User: The target is a bacterial SgcJ/EcaC family oxidoreductase. Where does the antibody Fv sit on it?

Target: MDLDSSIESIVSTIENGWNEKKGEKYAEAFTEDAEFISITGKYLSGKNEITEWHNDIFEGVYSNTMLKVTVERTRQITDEIASVDSHFEFLQKGGTYFAPGWVLSHAVLKNTNEGWKILQLNNTVPYEPSR

Starting Fv: VH: EVQLVESGGGLIQPGGSLRLSCAASGLNFRRYGFSWVRQAPGKGLEWVSVISISGDTYYADSVKGRFTISRDNSKNTLYLQMNSLRAEDTAVYYCARGQWFRISWGQGTLVTVSS VL: DIQMTQSPSSLSASVGDRVTITCQASQDIFNLLNWYQQKPGKAPKLLIYDALKPQTGVPSRFSGSGSGTDFTFTISSLQPEDIATYYCQQLYNSPLTFGQGTRLEIK

Folding the sequences together gives this model.
Amino acid sequence: MDLDSSIESIVSTIENGWNEKKGEKYAEAFTEDAEFISITGKYLSGKNEITEWHNDIFEGVYSNTMLKVTVERTRQITDEIASVDSHFEFLQKGGTYFAPGWVLSHAVLKNTNEGWKILQLNNTVPYEPSR
Amino acid sequence: EVQLVESGGGLIQPGGSLRLSCAASGLNFRRYGFSWVRQAPGKGLEWVSVISISGDTYYADSVKGRFTISRDNSKNTLYLQMNSLRAEDTAVYYCARGQWFRISWGQGTLVTVSS
Amino acid sequence: DIQMTQSPSSLSASVGDRVTITCQASQDIFNLLNWYQQKPGKAPKLLIYDALKPQTGVPSRFSGSGSGTDFTFTISSLQPEDIATYYCQQLYNSPLTFGQGTRLEIK
């Protein structure tokens, strides 16, 4: 599967996992050894930690949210490594914004035997200083 | 500095139409969602509509079917098309960027719906 | 819809007083609540987000507390420039409803 088709599949997987509130489904887009950094700087190592953390947040402030991912740019670096920048929007049912509302997501993808998967995902809330 | 400037308000008869504009500067417009919030004279704030980064639109029940929010990212401009206006739509209309700690407000434009 | 009930609707206080405004949500909104200040003829200004966190540049006399359904906004020592109407807003679920406002005046 080419990179663009794999990116579409990855986006669908994480959107569906989020929208079904199933950390296991969300994490299917990741490699077994994937790393994840949250907007609060929490470091998650491996698919199991990514699964468990997302299950936990689906029971709290994110319980009434839908995820919408918009890909901004892609860059194939090697035959085996790519990066994707995207906006993750967190919407209530009915589509209004939720704090933090959206994040800028940088993902490093690895081409595996099962196709392209997320190896590293870092989420950032862009800071706009007052000066 | 983020600046949001509303325009297009005025006096209109019931049943009429107006289109409000909100010109944005000092920000990367395409990376934010935007909303309209209104305030009737002497009253509190009322959320009206929002458009997300991806272009999804949502409306308060009081305006659904009559108002349409839209955006033109190439012009850094948010719009509110208001049709079938009623007296209860009389308000100052504010545009607002976004969410969380990045909420910025315009100064508002007055819409008066009166015979 | 989530109803946001502010108390009091208006209040008068002297310079230097501690001022407390409350907001109650009709259901659990976690910490997803903002506080705004609106001076006459001006657009609202965000003071507190996520119930507790001051926006950049907001004087330290302004604070928020609470979670779930019961929230409090406090001005620790009222200043003349704090004359305004204050609003809470929930950000948990659409529509993103505001409280009815609290008009604050100086005696």

Expert: It covers strands bearing E89 and loops bearing Y97, W102 and E128. H: and L: mark the heavy and light chains, target residues have no prefix, and numbering runs sequentially along each chain. All structures and binding effects here are computed, and only experiments could confirm them.

User: What does H:I51->F + H:I53->W + H:Q99->M do?

Expert: It is far inferior by the score, with no reliable pose. In the start, H:I51 grazes Y97, while H:I53 in CDR-H2 and H:Q99 in CDR-H3 both lean on W102. Two new aromatics may crowd CDR-H2.

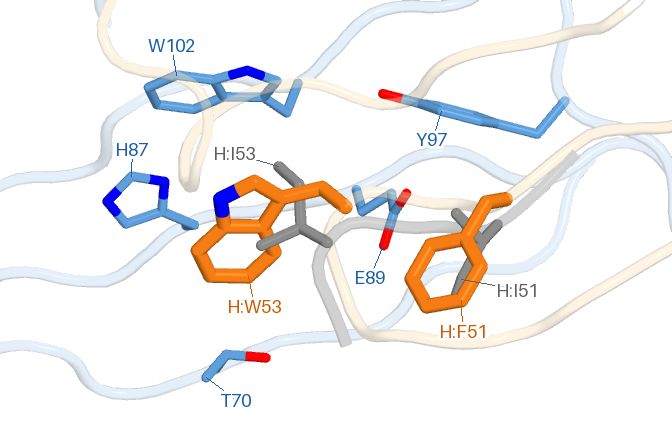
H:I53->W and H:I51->F near E89, Y97 and W102, with old side chains gray, new ones orange and target residues blue. Only one of the repeated predictions is pictured each time, with dashes for its possible hydrogen bonds; the text goes by what most predictions agree on, which may be fewer bonds.

User: And H:R102->M + L:L91->I?

Expert: This pair is also far inferior, and its placement is uncertain. H:R102 only brushes E128, and L:L91 in CDR-L3 hydrogen-bonds to Q92 through its backbone. Those contacts hardly explain the drop.

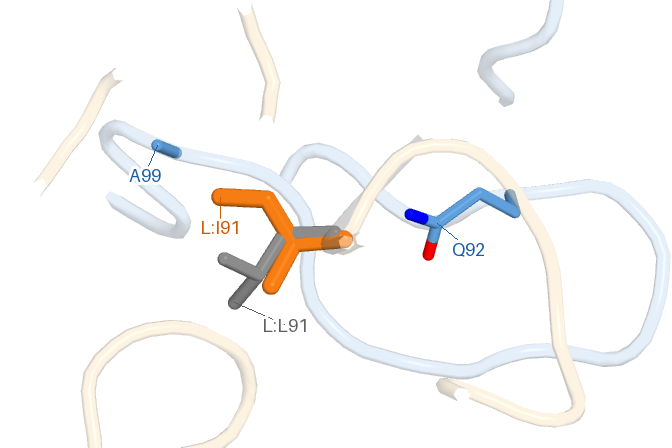
L:L91->I beside Q92 and A99, overlaid on the earlier pose.

User: How about H:Y32->P + H:S54->I + H:R102->I?

Expert: The score rates it far inferior, and no dependable structure emerges. H:Y32 in CDR-H1 hydrogen-bonds to E128, and H:S54 to E89. Removing both hydroxyls plausibly leaves these acids without partners.

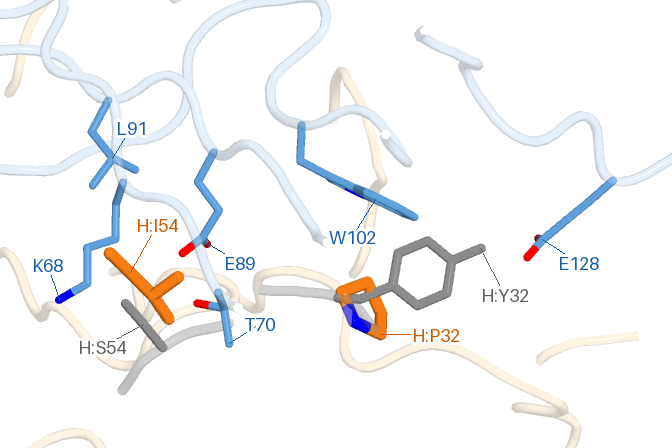
H:S54->I and H:Y32->P near E89 and E128, overlaid on the earlier pose.

User: What about H:I53->L + L:N93->D?

Expert: It is about level by the score, so the start remains the working design. Leucine keeps the E89 and W102 contacts, gains H87 and loses a backbone bond to Y97. Aspartate, similar in shape to asparagine, still hydrogen-bonds to N64.

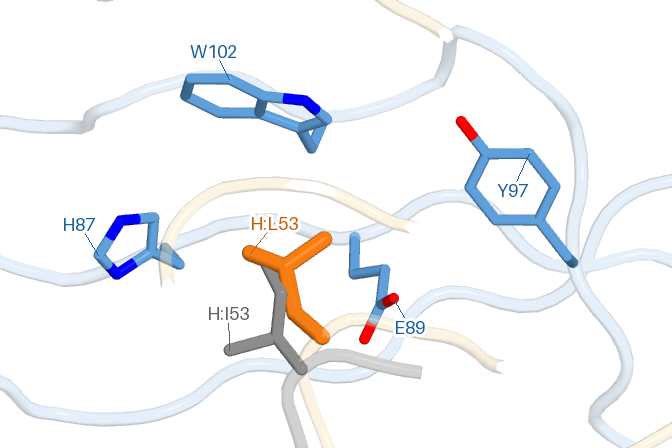
H:I53->L among H87, E89, Y97 and W102.

User: And H:Q99->L + H:R102->Y + L:T56->S?

Expert: That round is far inferior, without a trustworthy pose. L:T56 in CDR-L2 has no lasting target contact, so suspicion falls on the CDR-H3 substitutions near W102 and E128, though neither is isolated.

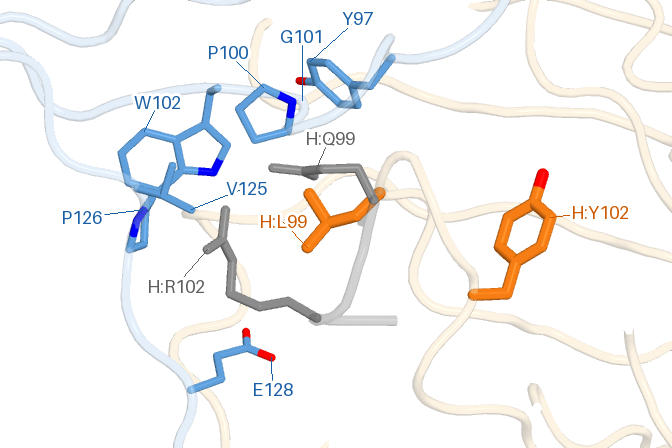
H:Q99->L and H:R102->Y near W102 and E128.

User: What happens with H:R31->K + L:F30->L + L:D50->S?

Expert: By the score it is far inferior, and the pose is unresolved. H:R31 rests against H87 and W102, L:F30 in CDR-L1 covers G60 and V61, and L:D50 makes no steady contact. Lysine and leucine may lack the flat surfaces these patches suit.

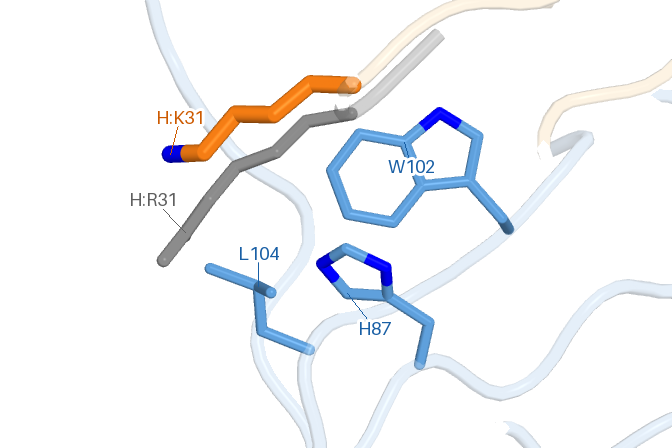
H:R31->K beside H87, W102 and L104.

User: And H:G26->S + H:G33->F + H:I53->L?

Expert: This is superior by the score and becomes the working design. Where H:G33 only skimmed Y97, phenylalanine lies against Y97 and A99, perhaps filling a gap. H:S26 comes within reach of E128, and H:L53 retains E89 and W102. The pose shifts, bringing H:Y58 onto T96 and Y97, so credit cannot be assigned to one substitution.

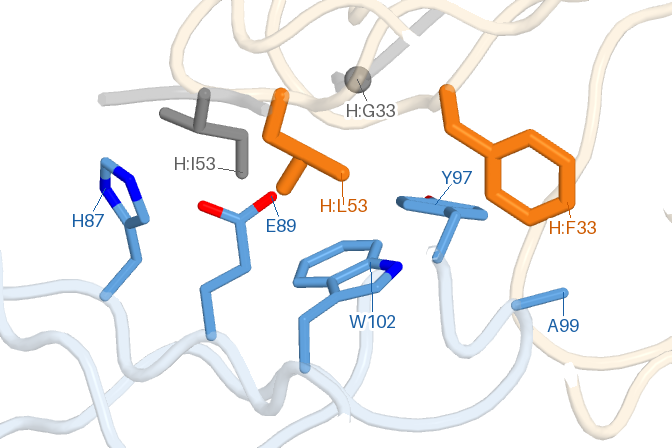
H:I53->L and H:G33->F near E89, Y97, A99 and W102.

User: What does H:F33->P + H:Y58->F give?

Expert: A superior design by the score, and both substitutions carry forward. Proline meets W102 instead of Y97 and A99. H:F58 keeps T96 and Y97 and adds the target's L91, a nonpolar neighbour that may suit a ring without a hydroxyl. The gain comes despite H:R31 losing its salt bridge to E72.

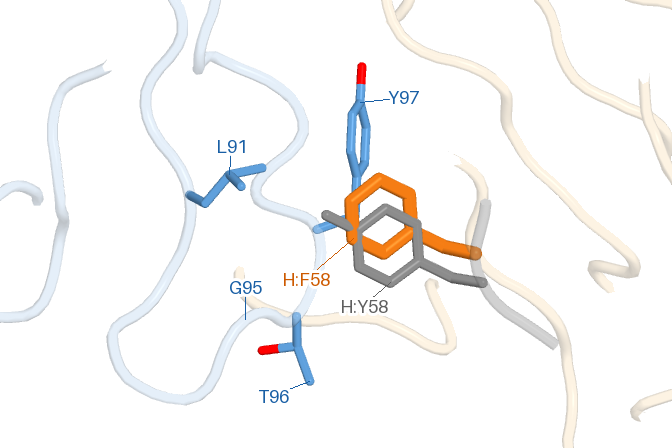
H:Y58->F against L91, T96 and Y97.

User: And H:S26->G + L:N93->D?

Expert: The pair is inferior to the working design. Glycine gives up the hydrogen bond H:S26 now makes to E128, although H:Y32 gains one. L:D93 leaves Q92 and T96 for N64, and H:W100 loses I39. Either substitution could be responsible.

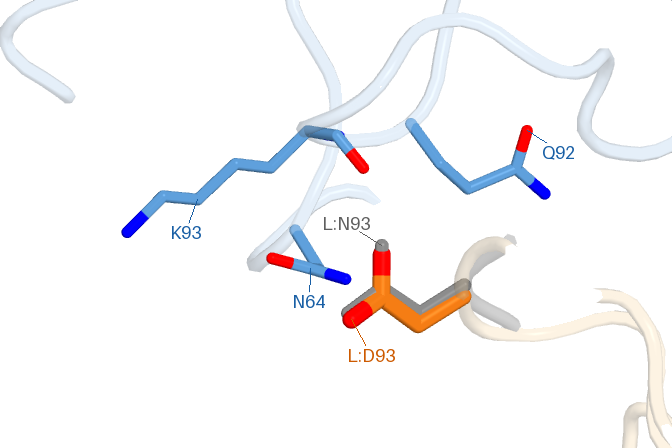
L:N93->D near N64 and Q92, with the old binder overlaid on the new pose.

User: How does H:L53->M + H:S54->Y + L:Y92->F fare?

Expert: It scores as far inferior, with no credible placement. H:L53 sits against H87 and W102, and L:Y92 against Q92 and F98. H:S54 hydrogen-bonds to K68 and E89, where tyrosine is probably too bulky to do the same.

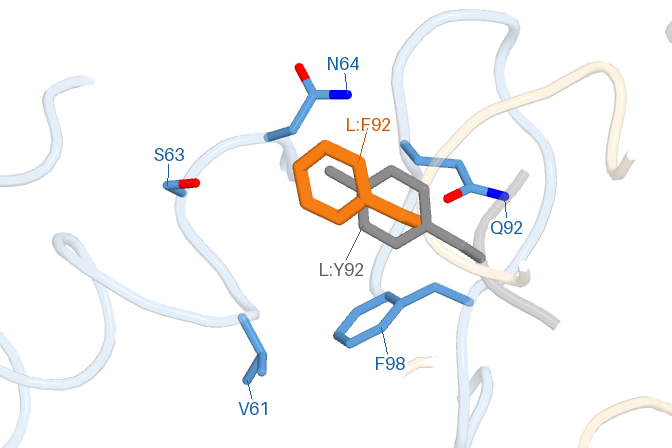
L:Y92->F near N64, Q92 and F98.

User: What about H:G98->Q + L:N93->D?

Expert: Inferior by the score. In CDR-H3, glycine grazes W102 and glutamine also skims A99, while aspartate preserves the Q92 and T96 contacts. Elsewhere L:L32 loses P100 and L:L96 loses Y97, but the contacts offer no clear cause.

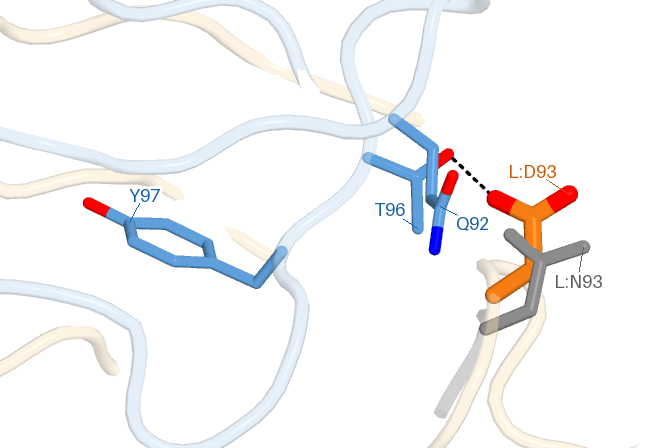
L:N93->D beside Q92, T96 and Y97.

User: And H:S26->G + H:G98->Q + L:S94->T?

Expert: The combination is superior by the score and becomes the working design. Threonine keeps serine's packing on Y97 and its hydrogen bonds to that residue's backbone, and the added methyl may steady CDR-L3. H:G26 loses its bond to E128, but H:Y32 supplies one, and H:R31 bridges to E72 again. H:Q98 makes only light contact. Both heavy-chain substitutions were inferior alongside L:N93->D, suggesting that threonine helps, aspartate hurts in this background, or both.

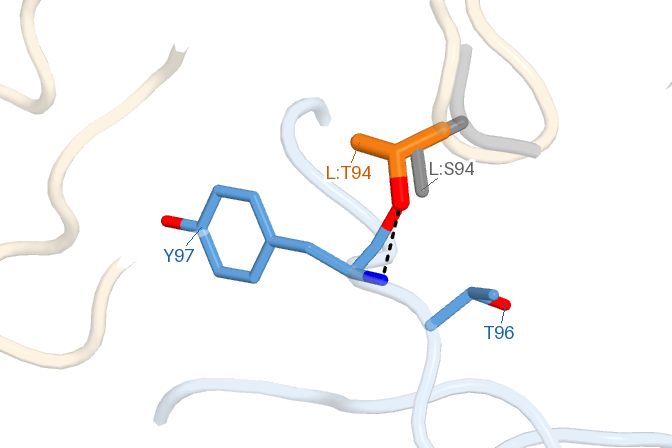
L:S94->T beside T96 and Y97.

User: What does L:L91->A + L:Y92->W do?

Expert: The result is far inferior. L:L91 just touches P100, and alanine just touches A99. Tryptophan retains F98 packing and the backbone bond to Q92 but loses tyrosine's hydrogen bond to N64. The H:R97 salt bridge to E128 also disappears, so the disturbance may spread beyond CDR-L3.

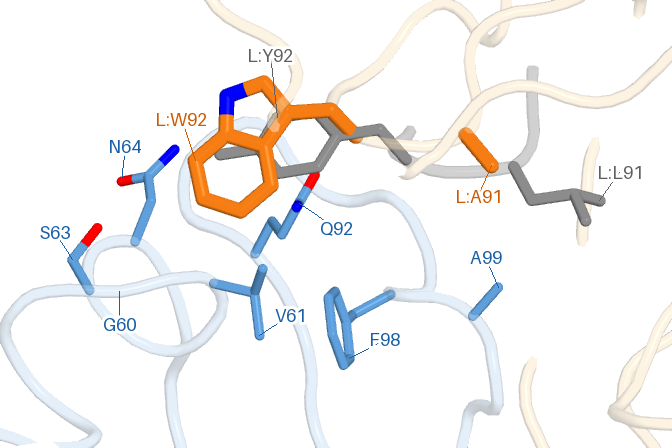
L:Y92->W and L:L91->A near N64, Q92, F98 and A99.

User: And H:L27->V + H:S52->A?

Expert: The score finds it far inferior. Valine still rests on E128 and alanine on Y97, but the H:S52 hydrogen bond to E89 goes, as does the H:S54 bond to K68. Weakening that polar network is the likelier cause.

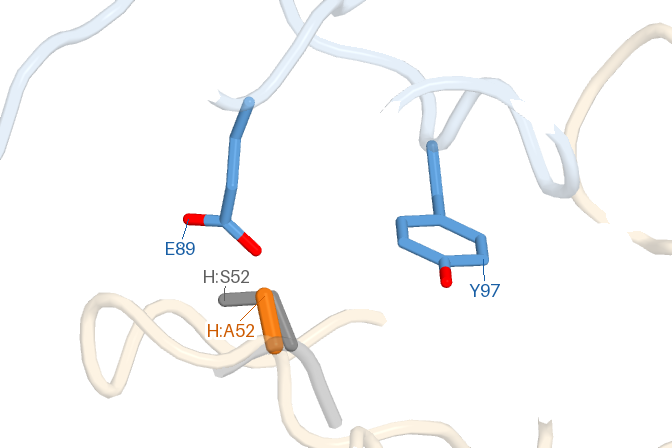
H:S52->A beside E89 and Y97.

User: What about H:L27->F + H:S52->D + H:R97->H?

Expert: It is far inferior, lacking a convincing pose. Aspartate would put negative charge beside E89, histidine probably cannot replace arginine's salt bridge to E128, and phenylalanine adds bulk beside that same acid.

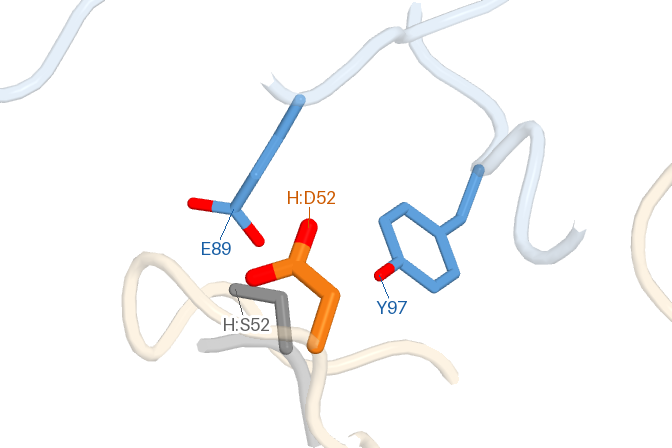
H:S52->D near E89 and Y97, overlaid on the earlier pose.

User: Which design is best overall?

Expert: The one from round twelve, which is far superior to the start by the score and has a confidently predicted interface. Its net substitutions are H:G33->P + H:I53->L + H:Y58->F + H:G98->Q + L:S94->T.

Final Fv: VH: EVQLVESGGGLIQPGGSLRLSCAASGLNFRRYPFSWVRQAPGKGLEWVSVISLSGDTFYADSVKGRFTISRDNSKNTLYLQMNSLRAEDTAVYYCARQQWFRISWGQGTLVTVSS VL: DIQMTQSPSSLSASVGDRVTITCQASQDIFNLLNWYQQKPGKAPKLLIYDALKPQTGVPSRFSGSGSGTDFTFTISSLQPEDIATYYCQQLYNTPLTFGQGTRLEIK

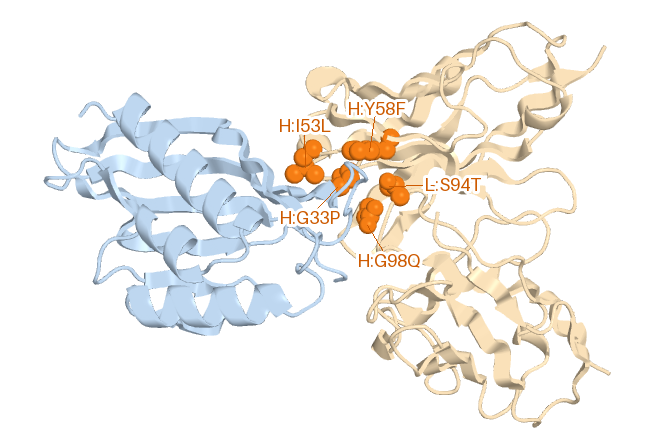
The final complex, with the target pale blue, the binder pale orange and side chains that differ from the start as orange spheres.

User: So what does this target want from a binder?

Expert: The predictions favor nonpolar packing around Y97 and W102, from H:P33, H:L53, H:F58 and H:W100. The charged residues around that core suit matching partners: small hydroxyls at H:S52 and H:S54 for E89, H:D56 for K68, H:R31 for E72, and H:Y32 with H:R97 for E128. In the light chain, L:F30 covers G60 and V61, L:Y92 and L:N93 offer hydrogen bonds to N64 and T96, and L:T94 holds the Y97 backbone.

The predictions disfavor variants that crowd CDR-H2, strip its hydroxyls or place an acid beside E89. Replacing L:L91, H:Q99 or H:R102 also accompanies large drops. Every round combines substitutions, so each preference for a single position remains an inference.